# Designing a minibinder against an acyl-CoA thioesterase

The target is an acyl-CoA thioesterase from Actinomycetota, possibly a single domain of it. Its binding site combines a helical face of hydrophobic and acidic residues with an exposed strand edge and nearby loops.

Target sequence: MYRHEVRVRYGDCDMQKVVFNAHYLAYSDDAVMCWFSARLGDRMHEFDCMLKTVNIVWHRPLRLGDTAQLDCTVKRWGNSSFDVLISGQVAGEPSFDTTIVYVSTTPGAPQVVPVPDWVRSALRQDEQLATA

Starting binder, 84 residues: GEEEEEEERQAEQVMMLVMERVKRKFRDEADNLDASTQQKMFNFFRSKMAPEDFEYMKRNFKRVMKENFPGFDPSIPIDYDAFQ

Predicted structure:
Amino acid sequence: MYRHEVRVRYGDCDMQKVVFNAHYLAYSDDAVMCWFSARLGDRMHEFDCMLKTVNIVWHRPLRLGDTAQLDCTVKRWGNSSFDVLISGQVAGEPSFDTTIVYVSTTPGAPQVVPVPDWVRSALRQDEQLATA
Amino acid sequence: GEEEEEEERQAEQVMMLVMERVKRKFRDEADNLDASTQQKMFNFFRSKMAPEDFEYMKRNFKRVMKENFPGFDPSIPIDYDAFQ
């Protein structure tokens, strides 16, 4: 899996010192971008995808001053799609789970194509595939 | 009904996630949005959305942009059918 770290800042929080819901999507997307950058490297510009679905489940809110660990895994490979999970934790306690379904596309012209084998290979170390 | 409301809620969440990509892509232009830039923002936004969400996106694009970019001018026309 790929691990990303977030420090919760004052600007991310509402008046109750709790992270505002829109920031969870920002944290999740930044984690994915760092993850794909780390795994795909210089070839990142050769891969593109569209966002099909996103779902968030909250367990415990993030609060001002928390340092969260966001664990990124591939949960499923389809032919042209793949599902990722971003699991946020504070000191090992679950905070939230973001599930995103991506669809592989041609760069610059969003035509659906099979997920490239080199992308599958680059992300193989981060698989926690659902049982069939 | 309830099914349509759930579909719109899901489309809204996808738009919010795509907006994070827009913020990153157009970070340097955020304070000076001319018509060409606003059209490029839409084209990029559309490129990250699945086709089933296009009608919701078209109805809500200007609202979501104004909420996220104070300099966005909703009076400037967007060609929603432009091909990138």
């Amino acid at each position: 899996m790929y691990r990303h770290e977030v420090r919760v800042r004052y600007g991310d929080c509402d008046m109750q010192k709790v992270v505002f819901n829109a920031h969870y999507l920002a944290y999740s997307d930044d984690a994915v971008m760092c993850w794909f950058s780390a795994r795909l490297g210089d070839r990142m510009h050769e891969f593109d995808c569209m966002l099909k679905t996103v779902n968030i489940v909250w367990h415990r809110p993030l609060r001002l001053g928390d340092t969260a660990q966001l664990d990124c895994t591939v949960k499923r490979w389809g032919n042209s799609s793949f599902d990722v999970l971003i699991s946020g934790q504070v000191a090992g306690e679950p905070s939230f789970d973001t599930t995103i379904v991506y669809v592989s596309t041609t760069p610059g012209a969003p035509q659906v194509v099979p997920v490239p084998d080199w992308v599958r290979s680059a992300l193989r170390q981060d698989e926690q595939l659902a049982t069939a | 009904g309830e099914e349509e409301e759930e579909e719109e809620r899901q489309a809204e969440q996808v738009m919010m996630l795509v907006m994070e990509r827009v913020k990153r892509k157009f970070r340097d232009e955020a304070d000076n949005l001319d018509a060409s830039t606003q059209q490029k923002m839409f084209n990029f936004f559309r490129s990250k959305m699945a086709p089933e969400d296009f009608e919701y996106m078209k109805r809500n694009f200007k609202r979501v942009m104004k909420e996220n970019f104070p300099g966005f001018d909703p009076s400037i026309p967007i060609d929603y059918d432009a091909f990138q």

All structures here, and all gains, losses and ties, are computed estimates rather than measurements. Each trial changes the incumbent, meaning the best design so far. Target residues are labelled as such; all others are the binder's.

## The helical face and strand edge

Trial 1 makes L17F/R24H/S47M. L17 rests among target L25, D29, L51, V54 and I100, R24 salt-bridges target D29, and S47 grazes target M50 and P110. Versus the incumbent, the variant is predicted to bind far worse. F17 keeps its neighbours and M47 reaches the target's G108 loop, but H24 loses the bridge and M16 leaves target A22 and L25. Lost charge or crowding could be responsible.

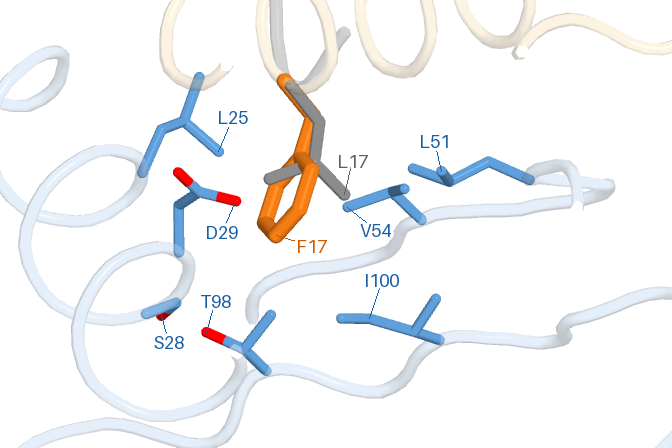
L17F among target L25, L51, V54 and I100, with the old side chain gray, the new orange and target residues blue. Only one of the repeated predictions is pictured each time, with dashes for its possible hydrogen bonds; a bond that most other predictions lack is treated as absent in the text.

Trial 2 makes V14Y/M49L. V14 lies against target L51 and T53, while loop residue M49 skims target M50 and L51. Binding is expected to fall sharply relative to the incumbent. No reliable binding geometry emerges; tyrosine may be too bulky against the strand.

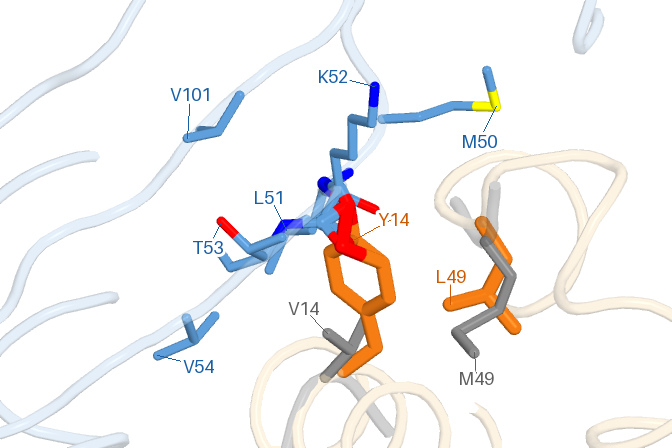
V14Y/M49L beside target M50 to V54.

Trial 3 makes M16F/K48R. M16 covers target A22 and L25. K48, in helix 2, salt-bridges target D48 and pairs backbones with target L51. Of the two designs, the incumbent is the better predicted binder by far. Both new residues keep these contacts and F16 adds target A26, although L17 leaves target D29. The contacts do not explain so large a drop.

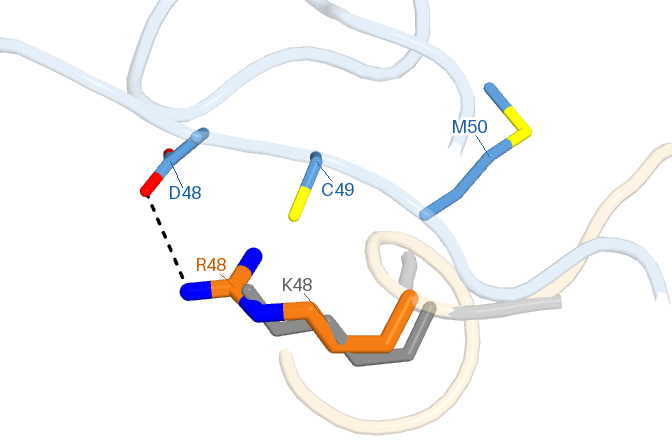
K48R near target D48, C49 and M50.

Trial 4 makes E20L/R24F in helix 1. E20 touches target A26 and D29; R24 meets target D29 and M33. Bearing these changes, the binder is modelled as binding much less strongly. L20 retains its neighbours, but F24 finds no stable partner, suggesting that this acidic patch suits a cation better than a ring.

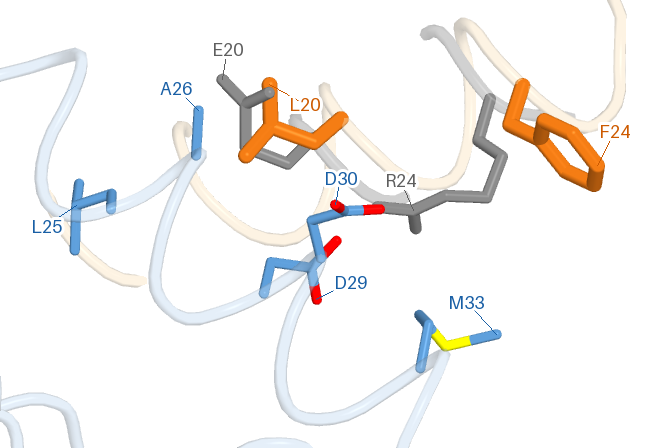
E20L/R24F facing target A26, D29, D30 and M33.

Trial 5 makes R21V/E52A. R21 salt-bridges target D29 and leans on target M33, while E52 grazes target K52. With these changes, the binder is predicted to bind far less avidly. Its placement becomes uncertain, perhaps because valine offers the aspartate no hydrogen bond and is a poor helix former.

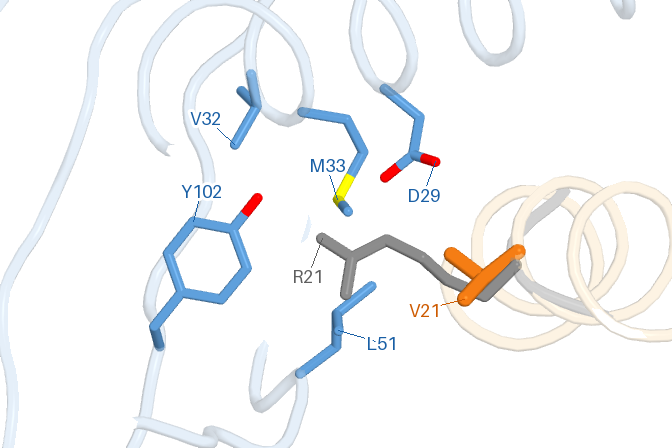
R21V, overlaid on the earlier design's pose, near target D29 and M33.

Trial 6 makes K48M/A50T/P51I. K48 holds target D48 and L51, while A50 and P51 lightly touch the target strand around M50. Against the incumbent, computed binding is far worse. No dependable complex results. Losing the lysine's charge or reshaping the turn into helix 3 could each contribute.

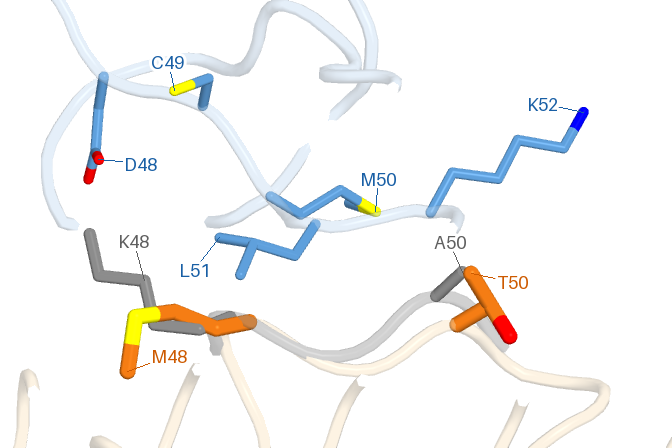
K48M/A50T, overlaid on the earlier design's pose, along target D48 to K52.

## Around the target's charged residues

Trial 7 makes R24Y/K48S, replacing the partners of target D29 and D48 respectively. Binding is expected to decrease greatly. The variant cannot be placed with confidence, plausibly because both helices give up a charge pair at once.

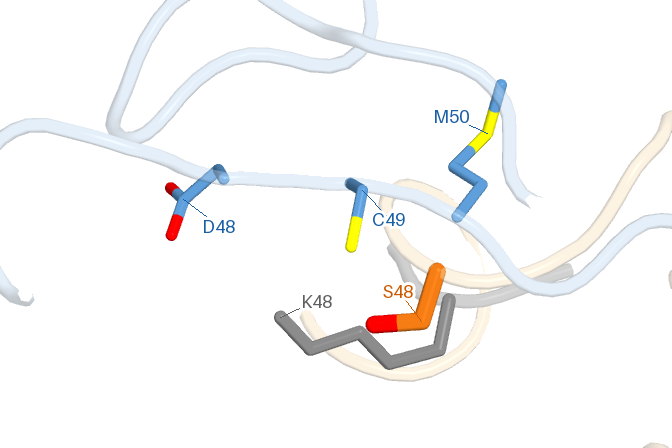
K48S beside target D48, C49 and M50.

Trial 8 makes R21Q/D53Y. R21 engages target D29 and M33, and D53, in helix 3, only skims target K52. Of the two designs, the better predicted binder is the variant, which becomes the incumbent. Q21 hydrogen-bonds to target D29, and Y53 to the backbone of target K52. K48 and A50 also gain hydrogen bonds to the backbone of target C49 and L51 respectively. A better-fastened strand edge may explain the gain, though neither change is tested alone.

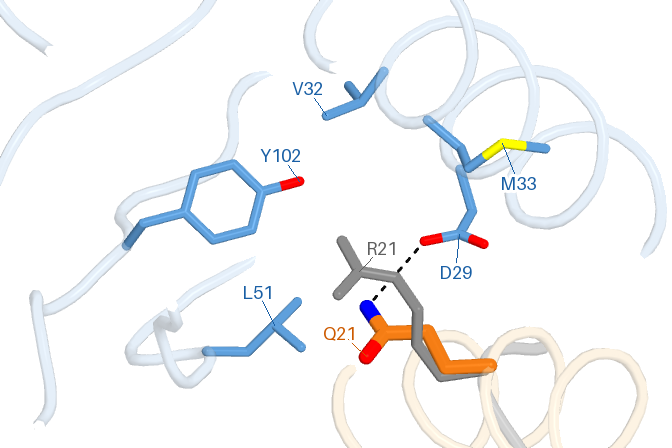
R21Q next to target D29 and M33.

Trial 9 makes K48L/E52Q. In the new incumbent, K48 bonds to target D48, C49 and L51, and E52 salt-bridges target K52. With this pair installed, modelled binding is much weaker. L48 keeps only the backbone pairing with target L51, Q52 hardly reaches target K52, and Q21 loses its hydrogen bond. Backbone pairing apparently cannot replace the charged contacts around it.

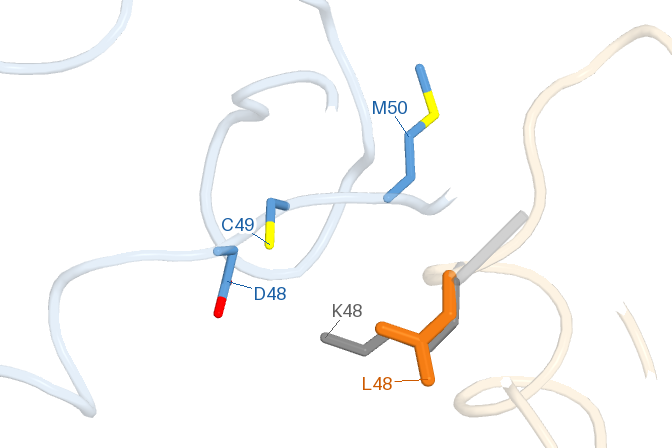
K48L alongside target D48, C49 and M50.

Trial 10 makes E7R/E20A/S47M. E7 has no lasting contact, E20 sits against target A26 and D29, and S47 grazes target M50 and P110. With these changes, the binder is predicted to bind more avidly, and all are carried forward. R7 stays free, A20 touches only target A26, M47 rests on target G108, and R24 adds a salt bridge to target D30. Removing a glutamate beside target aspartates plausibly relieves repulsion, but the credit cannot be divided.

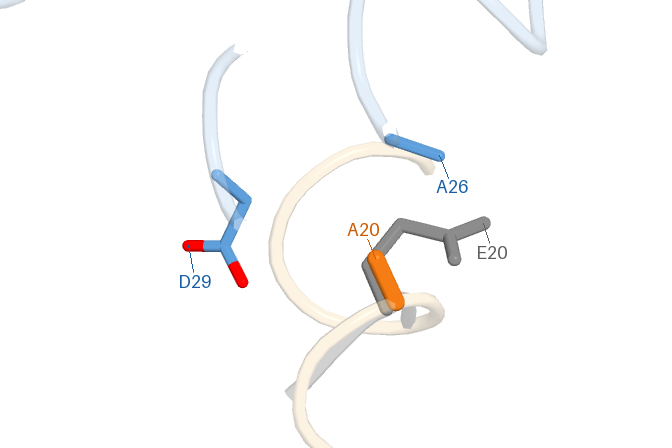
E20A opposite target A26 and D29.

## Along helix 1

Trial 11 makes Q13L/M16E. Q13 brushes target L25 and V54, and M16 covers target A22 and L25. Versus the incumbent, the variant is predicted to bind about equally well, and it is not kept. L13 and V14 settle against target V54, while E16 largely withdraws and R24 loses target D30. Gains and losses may cancel.

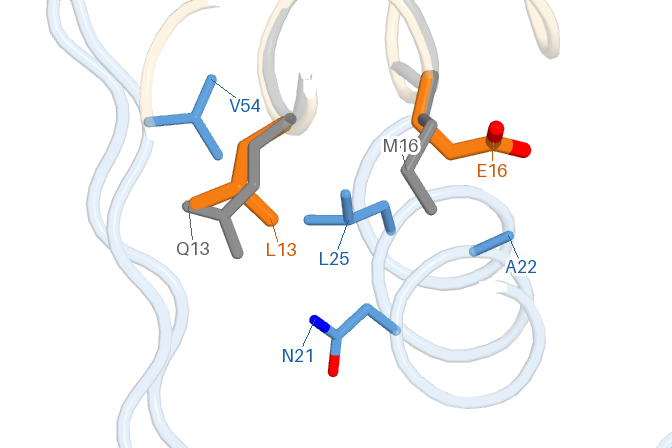
Q13L/M16E near target A22, L25 and V54.

Trial 12 makes Q13L/R27A/D28P. Q13 is again marginal, and neither R27 nor D28 holds the target. Binding is expected to stay roughly level, so the incumbent remains. L13 and V14 again meet target V54, while A27 and P28 stay off the interface. The extra hydrophobic contact seems to add little, unless the proline offsets it.

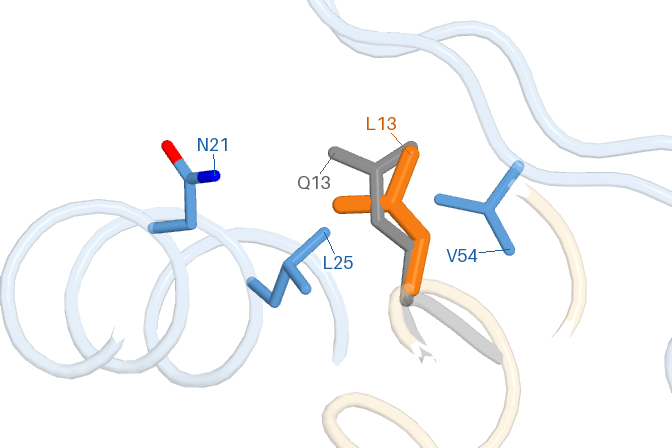
Q13L beside target N21, L25 and V54.

Trial 13 makes Q10E/R24L/M47R. Q10 touches target T53 and hydrogen-bonds to the backbone of target V54, R24 bridges target D29 and D30, and M47 meets target G108. Between the two designs, predictions strongly favor the incumbent. The binder shifts: E10 disengages, L24 moves to target H23, and R47 merely skims target D48 and M50. Helix 1 has probably lost polar anchors that set its position.

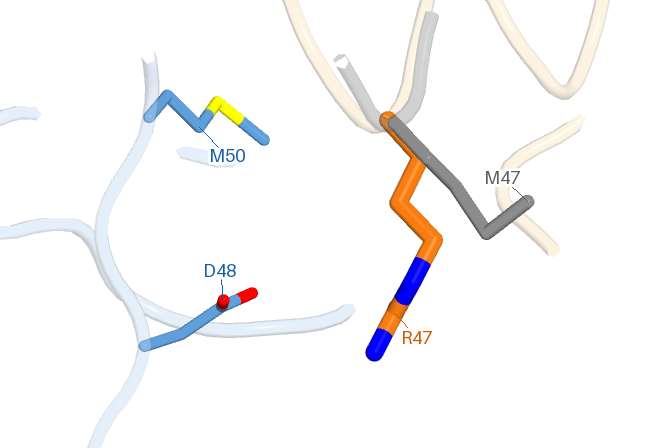
M47R near target D48 and M50, with the old binder overlaid on the new pose.

## The central patch and its borders

Trial 14 makes Q13L/Q21R/Y53D. Q13 lies at the margin, Q21 hydrogen-bonds to target D29, and Y53 to the backbone of target K52. Bearing these changes, the binder is computed to bind less strongly. L13 contacts target L25 and V54, and R21 regains its salt bridge. However, D53 scarcely reaches the strand, A50 loses its backbone pairing, and E52 loses its bridge. Since Q13L appears in earlier ties, undoing trial 8 is the likelier cause.

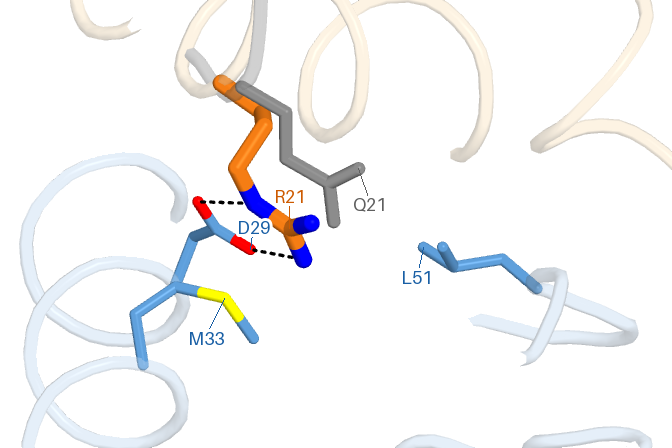
Q21R among target D29, M33 and L51.

Trial 15 makes L17E/A20G/E52D. L17 occupies the patch around target L25, L51, V54 and I100, A20 touches target A26, and E52 pairs with target K52. With these changes, the binder is expected to bind far less avidly. No convincing complex is found. A carboxylate among hydrophobic residues and beside target D29 is probably costly, and glycine may loosen the helix.

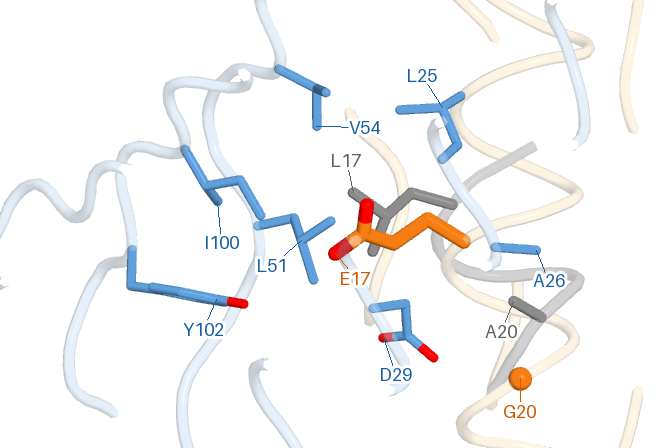
L17E/A20G facing target L25, A26, D29, L51 and I100.

Trial 16 makes V14M/K48Y. V14 rests on target T53, and K48 bonds to target D48, C49 and L51. Versus the incumbent, predicted binding is far worse. The binder has no well-defined position, which fits a need for lysine at 48, although a larger residue at 14 could also interfere.

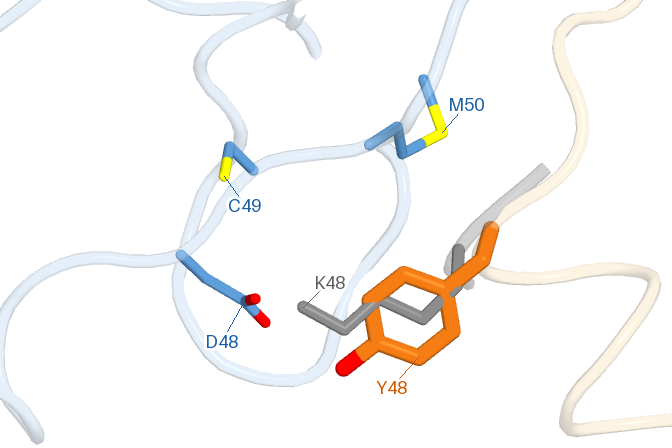
K48Y next to target D48, C49 and M50.

## What the target wants

The best design comes from trial 10. It carries E7R/E20A/R21Q/S47M/D53Y and is predicted to bind far better than the start, with a confidently modelled interface.

Final binder: GEEEEERERQAEQVMMLVMAQVKRKFRDEADNLDASTQQKMFNFFRMKMAPEYFEYMKRNFKRVMKENFPGFDPSIPIDYDAFQ

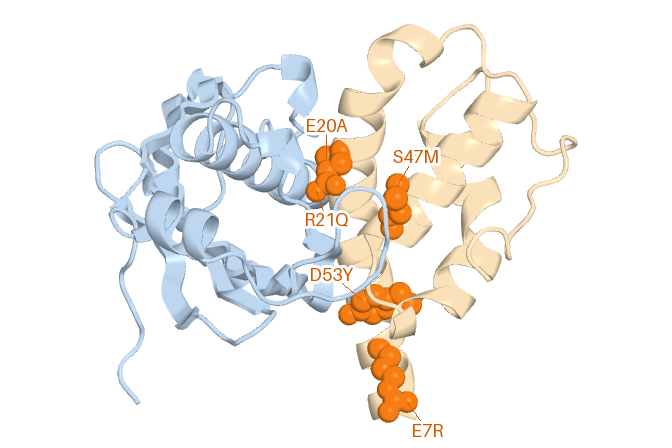
The final complex, with the target pale blue, the binder pale orange and side chains that differ from the start as orange spheres.

On helix 1, the predictions favor leucine at 17 in the hydrophobic patch, with compact V14 and hydrogen-bonding Q10 against the strand. Around target D29 and D30, they favor a small residue at 20, glutamine at 21 and arginine at 24. Along the strand edge, they favor K48 and E52 opposite target D48 and K52, backbone pairing from K48 and A50, and a hydrogen bond from Y53. M47 adds a loop contact, while positions 13, 27 and 28 appear tolerant.

The predictions disfavor variants with a charge or ring at 17, more bulk at 14, or replacements for R24 or K48, even arginine at 48. Because every trial combines changes, these preferences for individual positions remain inferences.